# Editing a nanobody against a SpoIIE family phosphatase

The target was a SpoIIE family protein phosphatase from a Gemmatimonadota bacterium, possibly just one domain of it.

Target sequence: MSPGDRLIFCSDGIVEATDTTDDLFGFERTATAILDGCRQNLSAADLIEHLFARLKGFTGDVSQGDDQTVVVVNVEP

The site combined a helical face, running from F27 to R39, with a strand, from G4 to C10. The helical face offered nonpolar side chains such as F27, A31, I34 and L35 alongside polar E28, T32 and R39.

The binder was a 122-residue nanobody, numbered sequentially along its chain rather than by an antibody scheme.

Starting sequence: QVQLQESGGGLVQAGGSLRLSCAASGTSSILYDAGWYRQAPGKEREFVATISYSGSTDYADSVKGRFTISRDNAKNTVYLQMNSLKPEDTAVYYCAVIILQRGPPPLLILYWGQGTQVTVSS

Predicted complex (target, then binder):
Amino acid sequence: MSPGDRLIFCSDGIVEATDTTDDLFGFERTATAILDGCRQNLSAADLIEHLFARLKGFTGDVSQGDDQTVVVVNVEP
Amino acid sequence: QVQLQESGGGLVQAGGSLRLSCAASGTSSILYDAGWYRQAPGKEREFVATISYSGSTDYADSVKGRFTISRDNAKNTVYLQMNSLKPEDTAVYYCAVIILQRGPPPLLILYWGQGTQVTVSS
């Protein structure tokens, strides 16, 4: 691990979130959201908000059954 | 231990080409999304290109039509082909990759390369 690296712990409720067609958000969309946050130079807190905004856009009004938890750990010098 | 090895930078005349490589080693895990970013002296790091796990790409407007990002999943390597280089492309180029470690819980890790200098002289 090097300075600037990030660890993103996602609960199953993130990757298993569903849209209106029962498609899953999945690891690919999660990874894309994380990298898009790098594109915007987001802080750890803002990255979390960005991820949840993407998740909300995907799920729309569909109720989700499980907790949706994200922990972001920055690697510091 | 995951290590990123960037290569392919250097000094080139305007109008020339370079190909950057970013190879991930020290992992058997899946390489998900990857991208290239650059930082010129006195400026913020800026987005250059990304490629998703499925191969979907996106580019900064300033490089569209000149740069091509690609990947070789068998080698865990991401490439940036840079054509028609301009002095404005002079920067340190960084790769960024997302790696999934499956397990309870699954862990997505964003790794940054150490950077490679690209210098385009007029």
């Amino acid at each position: 691990m090097s300075p600037g690296d990030r660890l993103i712990f996602c609960s199953d409720g993130i990757v298993e979130a569903t849209d209106t067609t029962d498609d899953l958000f999945g690891f690919e969309r999660t990874a894309t959201a994380i990298l898009d946050g790098c594109r915007q130079n987001l802080s750890a807190a803002d990255l979390i908000e960005h991820l949840f905004a993407r998740l909300k856009g995907f799920t729309g009004d569909v109720s989700q059954g499980d907790d949706q938890t994200v922990v972001v750990v920055n690697v510091e010098p | 231990q995951v290590q990123l090895q960037e290569s392919g930078g250097g000094l080139v005349q305007a109008g020339g080409s370079l190909r950057l490589s970013c190879a991930a080693s020290g992992t058997s895990s899946i390489l998900y999304d990857a991208g290239w970013y650059r930082q010129a002296p006195g400026k913020e790091r800026e987005f250059v290109a990304t490629i998703s796990y499925s191969g979907s790409t996106d580019y900064a407007d300033s490089v569209k039509g000149r740069f091509t990002i690609s990947r070789d999943n068998a080698k865990n390597t991401v490439y940036l082909q840079m054509n028609s280089l301009k002095p404005e492309d002079t920067a340190v180029y960084y790769c960024a990759v997302i790696i999934l470690q499956r397990g309870p819980p699954p862990l997505l890790i964003l790794y940054w390369g150490q950077g490679t200098q690209v210098t385009v002289s007029s």

Its CDR1, CDR2 and several framework residues met the helical face, while CDR3 reached that face and also paired with the target strand through backbone hydrogen bonds. Every structure and binding outcome described here was computed, not measured. Each mutant was made from and compared with the reference, meaning the best design up to that point. All edits were in the binder.

## 1. L107->Y

L107->Y was predicted to leave binding essentially unchanged. This CDR3 leucine lay against target L7 and F9, and tyrosine did the same, suggesting that the patch accepted either an aliphatic or an aromatic group. Binder S54 lost its hydrogen bonding to target E28 with no evident net cost. The starting design remained the reference.

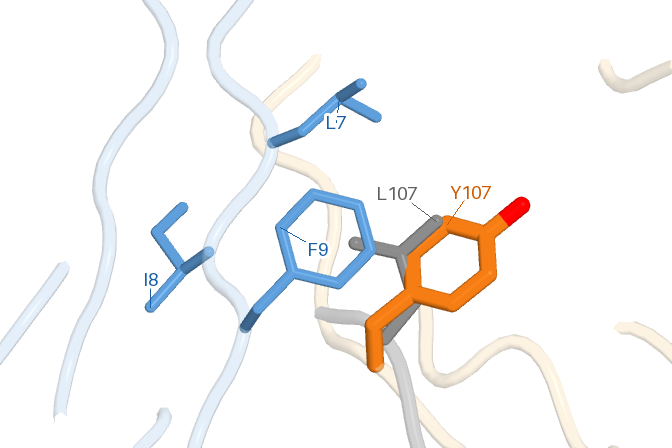
The L107->Y edit beside target L7, I8 and F9, with the old side chain gray, the new one orange and target residues blue. Here and below, any dashes link polar atoms that lie close in one sampled model; the description keeps to bonds found in a majority of the models.

## 2. I98->K

The I98->K mutant was predicted to weaken binding greatly. In CDR3, isoleucine had rested on target A31 and I34, whereas the lysine mutant could not be placed on the target reliably. Burying a charge against this nonpolar part of the helix was a likely problem. I98 stayed.

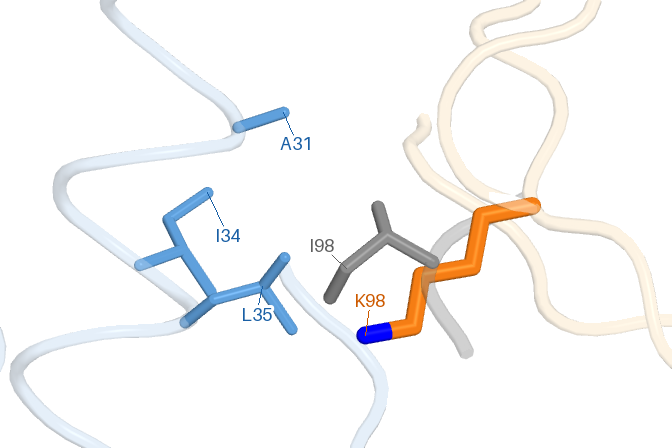
I98->K shown with target A31, I34 and L35.

## 3. Y32->V

With Y32->V, predicted binding hardly moved. The CDR1 tyrosine had covered target F27, E28 and A31, while the smaller valine reached only A31. Binder S52 gained a hydrogen bond to target E28, though binder D33 also came near that like-charged residue. The ring appeared dispensable, but the edit was not kept.

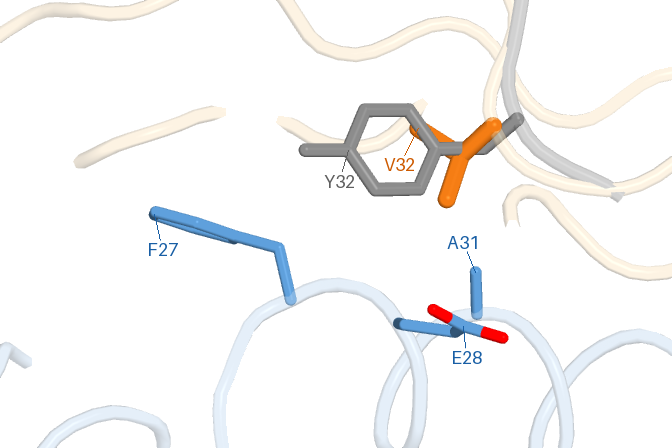
Y32->V next to target F27, E28 and A31.

## 4. Y53->D

Y53->D made no appreciable difference to predicted binding. Aspartate retained this CDR2 position's contact with target E28, despite bringing negative charges together, and binder D33 stopped packing against target T32. Water may have screened the repulsion. The reference was unchanged.

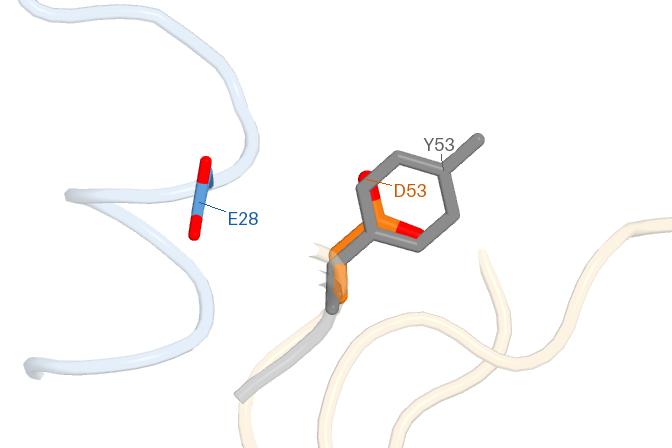
Y53->D alongside target E28.

## 5. Y32->N

Binding was predicted to stay about the same with Y32->N. Like valine, asparagine touched target A31 but gave up F27 and E28. Elsewhere, binder P106 gained a backbone hydrogen bond with target C10. Since a polar and a nonpolar replacement were both tolerated, this position seemed undemanding. Y32 was retained.

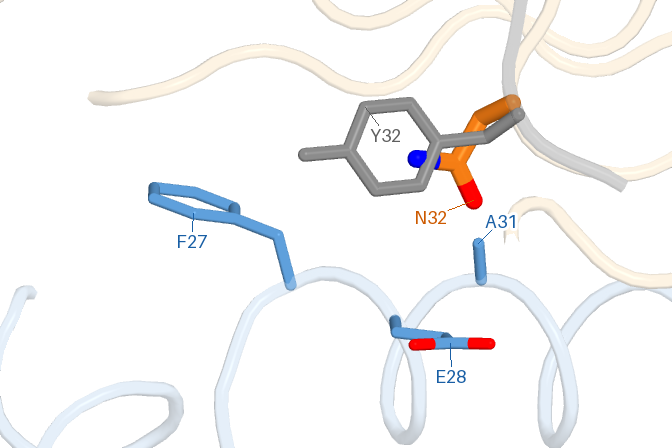
Y32->N with target F27, E28 and A31.

## 6. D33->Y

For D33->Y, the prediction was a severe weakening of binding. The CDR1 aspartate had nestled against target A31, T32 and L35 and formed a hydrogen bond to T32. No dependable binding arrangement emerged with tyrosine. Its large ring probably could neither fit that space nor reproduce the short polar contact, and the edit was dropped.

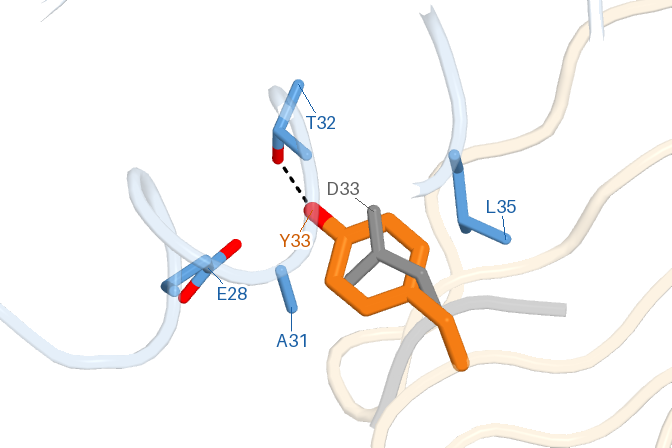
D33->Y beside target E28, A31, T32 and L35.

## 7. L108->P

L108->P was predicted to weaken binding sharply. This CDR3 leucine had joined the two parts of the site, its backbone hydrogen-bonding with target I8 and its side chain resting on target T30 and I34. The mutant's placement was uncertain. Proline lacks an amide hydrogen and restricts the backbone, so it plausibly disrupted the strand pairing. L108 stayed.

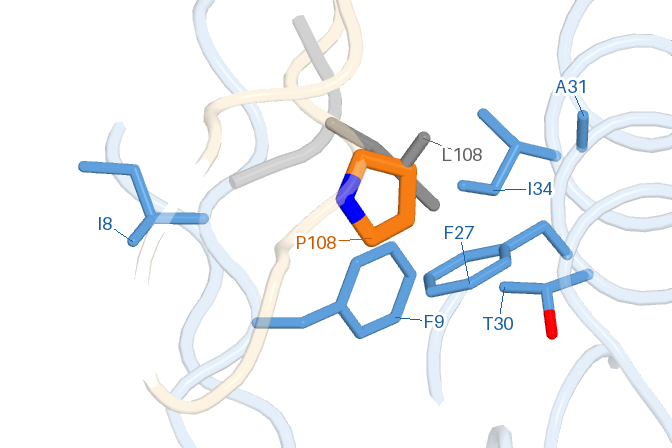
L108->P among target I8, F9, F27, T30, A31 and I34.

## 8. Y111->M

Y111->M was predicted to strengthen binding greatly. Near the end of CDR3, tyrosine had touched target M1 and D5, and methionine kept only D5. Binder Y37 and T50 also lost their contacts with target L35. These losses did not explain the gain, although a flexible side chain may have sat more easily beside the strand. This mutant became the reference.

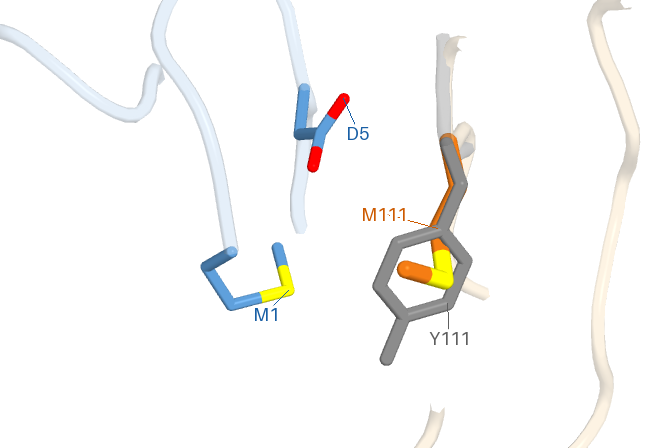
Y111->M near target M1 and D5.

## 9. D33->N

The D33->N edit was predicted to weaken binding. Asparagine preserved the hydrogen bond to target T32 and the contact with A31, but no longer packed against T32 or L35. A new hydrogen bond from binder S52 to target E28 did not compensate. Similar size and hydrogen bonding were apparently not enough to replace aspartate, which was retained.

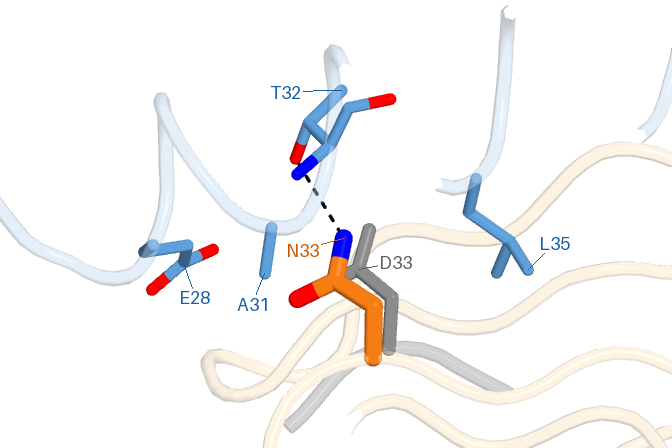
D33->N with target E28, A31, T32 and L35.

## 10. L100->V

Predicted binding strengthened with L100->V. Both side chains touched target F27, but with valine the rest of CDR3 engaged more closely. Binder R102 reached target F27, binder L108 reached target A31, and binder P106 formed a backbone hydrogen bond with target C10. The shorter side chain may have let the loop settle. The new reference carried Y111->M + L100->V.

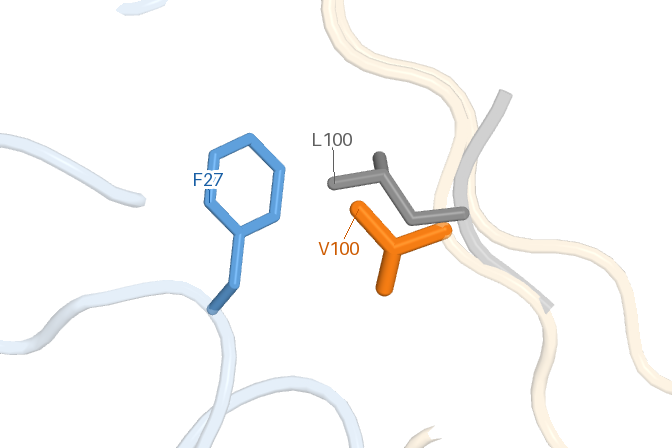
L100->V beside target F27.

## 11. A34->P

A34->P was predicted to weaken binding. The CDR1 alanine had only grazed target L35, and proline made no lasting target contact. Despite small gains along CDR3, binder D33 lost target A31 and moved near target E28, while binder Y53 lost its contact with E28. Proline probably disturbed the backbone that positioned D33, and it was not kept.

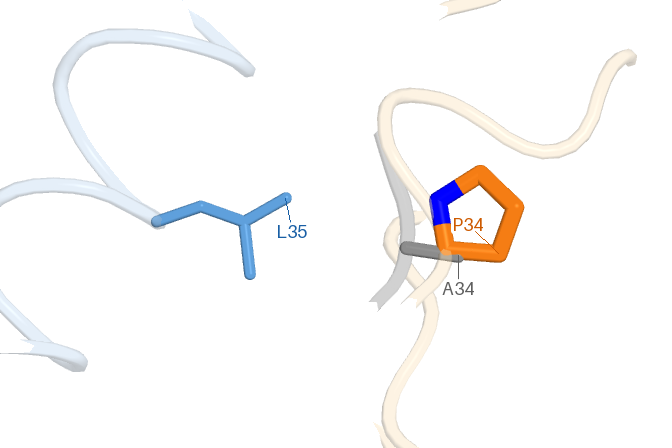
A34->P near target L35.

## 12. P106->N

The P106->N mutant was predicted to strengthen binding. Asparagine kept this CDR3 position's backbone pairing with target C10 and its contact with target F27. It added packing against C10 and hydrogen bonds to the C10 backbone and to target D12, though binder L108 lost touch with target F27. The amide seemed to satisfy polar groups that proline's ring could not. The reference now carried Y111->M + L100->V + P106->N.

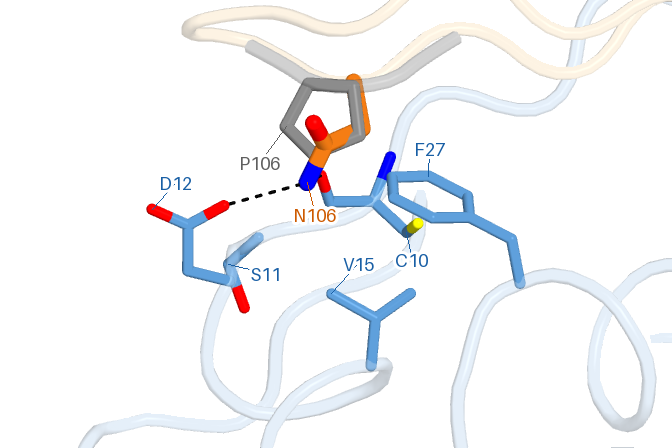
P106->N among target C10, S11, D12, V15 and F27.

## 13. I98->V

I98->V had no clear effect on predicted binding. In the reference, isoleucine touched target A31, I34 and L35, and valine reached them all. Unlike lysine, it preserved the compact, branched, nonpolar character that seemed to suit this patch. With nothing gained, I98 remained.

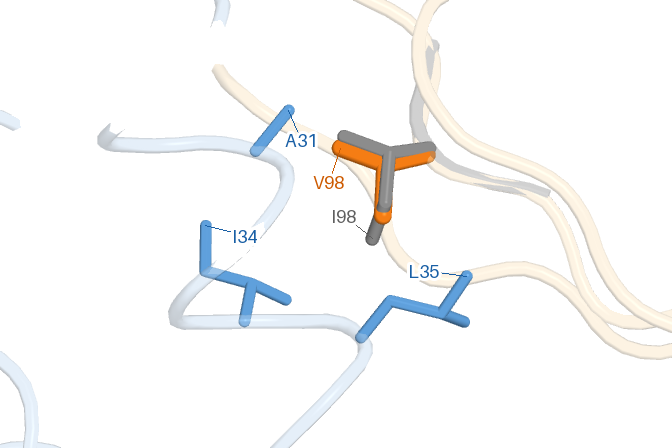
I98->V against target A31, I34 and L35.

## 14. D33->I

A large weakening of binding was predicted for D33->I. Isoleucine still packed against target A31, T32 and L35 and removed the charge near target E28, but it could not hydrogen-bond to T32. Binder Y32, Y53 and W112 also lost packing contacts. The polar interaction apparently mattered more than relief from repulsion, and the edit was discarded.

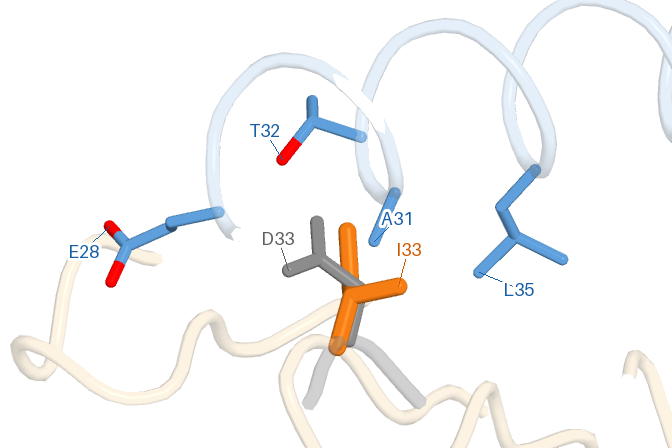
D33->I beside target E28, A31, T32 and L35.

## 15. G103->S

G103->S was predicted to weaken binding. Neither residue at this CDR3 position made sustained contact with the target. However, binder R102 and N106 lost target F27, while binder L108 regained it. The effect was presumably indirect, since glycine permits backbone turns that are less favorable for serine. G103 stayed.

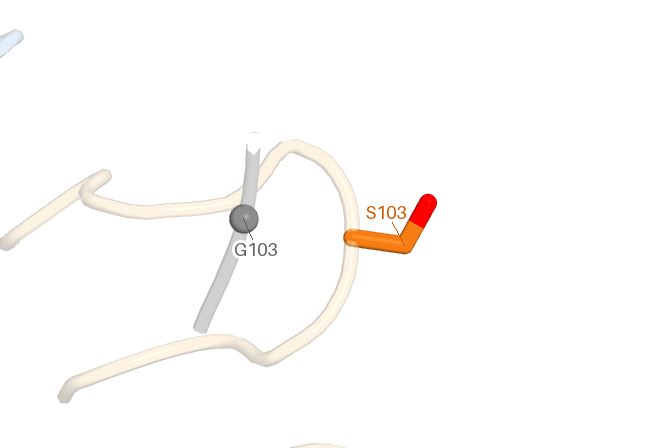
G103->S, with the old binder laid onto the new pose and no target residue near enough to be drawn.

## 16. I98->F

With I98->F, binding was predicted to weaken substantially. Phenylalanine still touched target A31, I34 and L35, but binder Y32, D33 and L108 lost contact with those residues, respectively. The ring probably crowded its neighbors off the helix. Together with lysine and valine, it suggested that both size and nonpolar character mattered here. The reference stood.

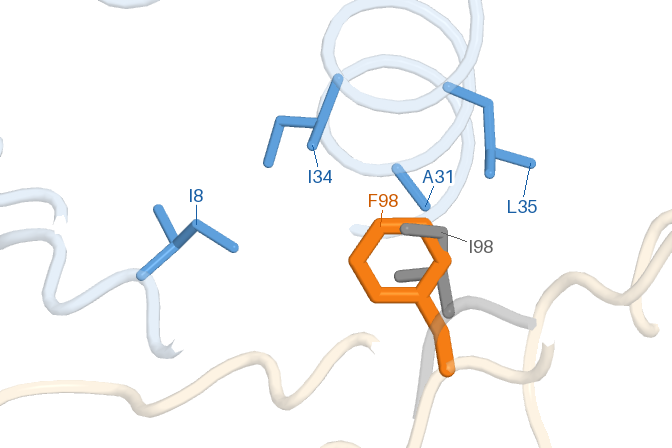
I98->F with target I8, A31, I34 and L35.

## 17. D33->M

The D33->M edit was predicted to weaken binding greatly. Methionine covered target A31, T32 and L35 but, like isoleucine, lacked the hydrogen bond to T32. Binder Y37 and T50 regained target L35, while binder Y32, Y53 and I98 each lost packing on the helical face. Even a flexible nonpolar chain seemed unable to substitute for the polar contact, so D33 remained.

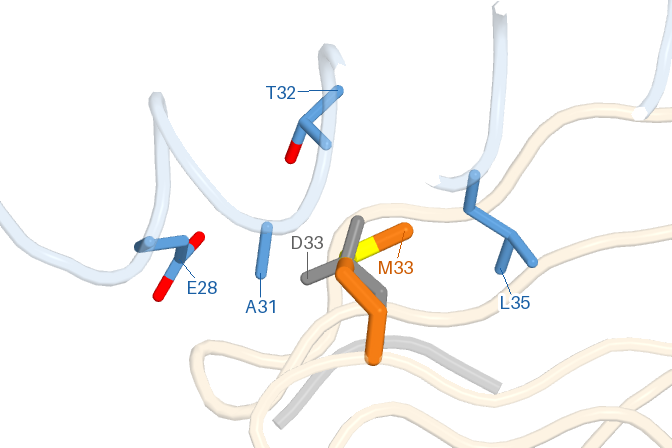
D33->M alongside target E28, A31, T32 and L35.

## 18. D33->E

Predicted binding weakened with D33->E. Glutamate kept the hydrogen bond to target T32 and the packing on A31, T32 and L35, but binder Y32 lost target A31. The longer chain may have fitted less neatly. As with asparagine, retaining the hydrogen bond coincided with a smaller penalty than losing it. The edit was not carried forward.

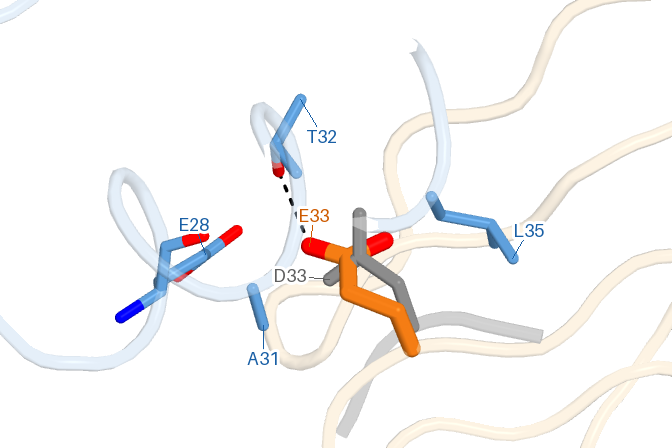
D33->E next to target E28, A31, T32 and L35.

## 19. A34->R

A34->R was predicted to weaken binding. Arginine, like alanine, only brushed target L35, while binder Y37 regained a hydrogen bond to that residue's backbone and binder T50 packed against it. The contacts did not account for the decline. Considered with proline, the result suggested that alanine suited the binder's local structure, and it was retained.

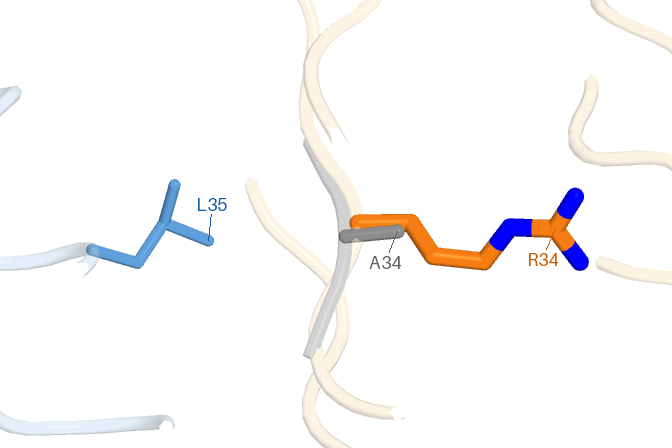
A34->R beside target L35.

## The resulting design

The best design came from mutant 12 and carried L100->V + P106->N + Y111->M, all in CDR3. It was predicted to bind far more strongly than the starting nanobody, and its modelled interface was confident.

Final sequence: QVQLQESGGGLVQAGGSLRLSCAASGTSSILYDAGWYRQAPGKEREFVATISYSGSTDYADSVKGRFTISRDNAKNTVYLQMNSLKPEDTAVYYCAVIIVQRGPPNLLILMWGQGTQVTVSS

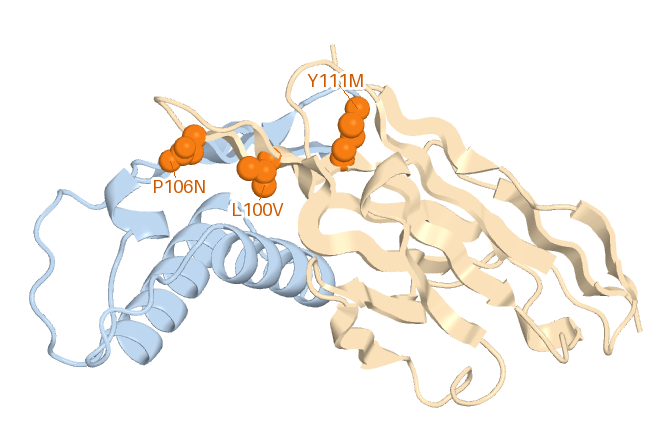
The whole final complex, with the target pale blue, the binder pale orange and side chains that differ from the start as orange spheres.

## What this target wants from a binder

The predictions favored a CDR3 that paired with the target strand, with the backbones of binder N106, L108 and L110 meeting target C10, I8 and R6. They favored a polar amide at binder 106 to reach target C10 and D12, valine over leucine at 100, and methionine over tyrosine at 111.

On the helical face, the predictions favored a compact nonpolar residue, isoleucine or valine, at binder 98 against target A31, I34 and L35. Aspartate at binder 33, hydrogen-bonded to target T32, outperformed every replacement tried. Binder D58's salt bridge with target R39 and binder W112's contacts with target G4, D5 and C38 were also part of the interface, but neither position was edited. Binder positions 32, 53 and 107 tolerated the substitutions tested.

The predictions argued against charge or aromatic bulk at binder 98, nonpolar or bulky residues at 33, and proline at 108. They also favored keeping binder A34 and G103, which made little or no target contact but probably helped position the residues that did.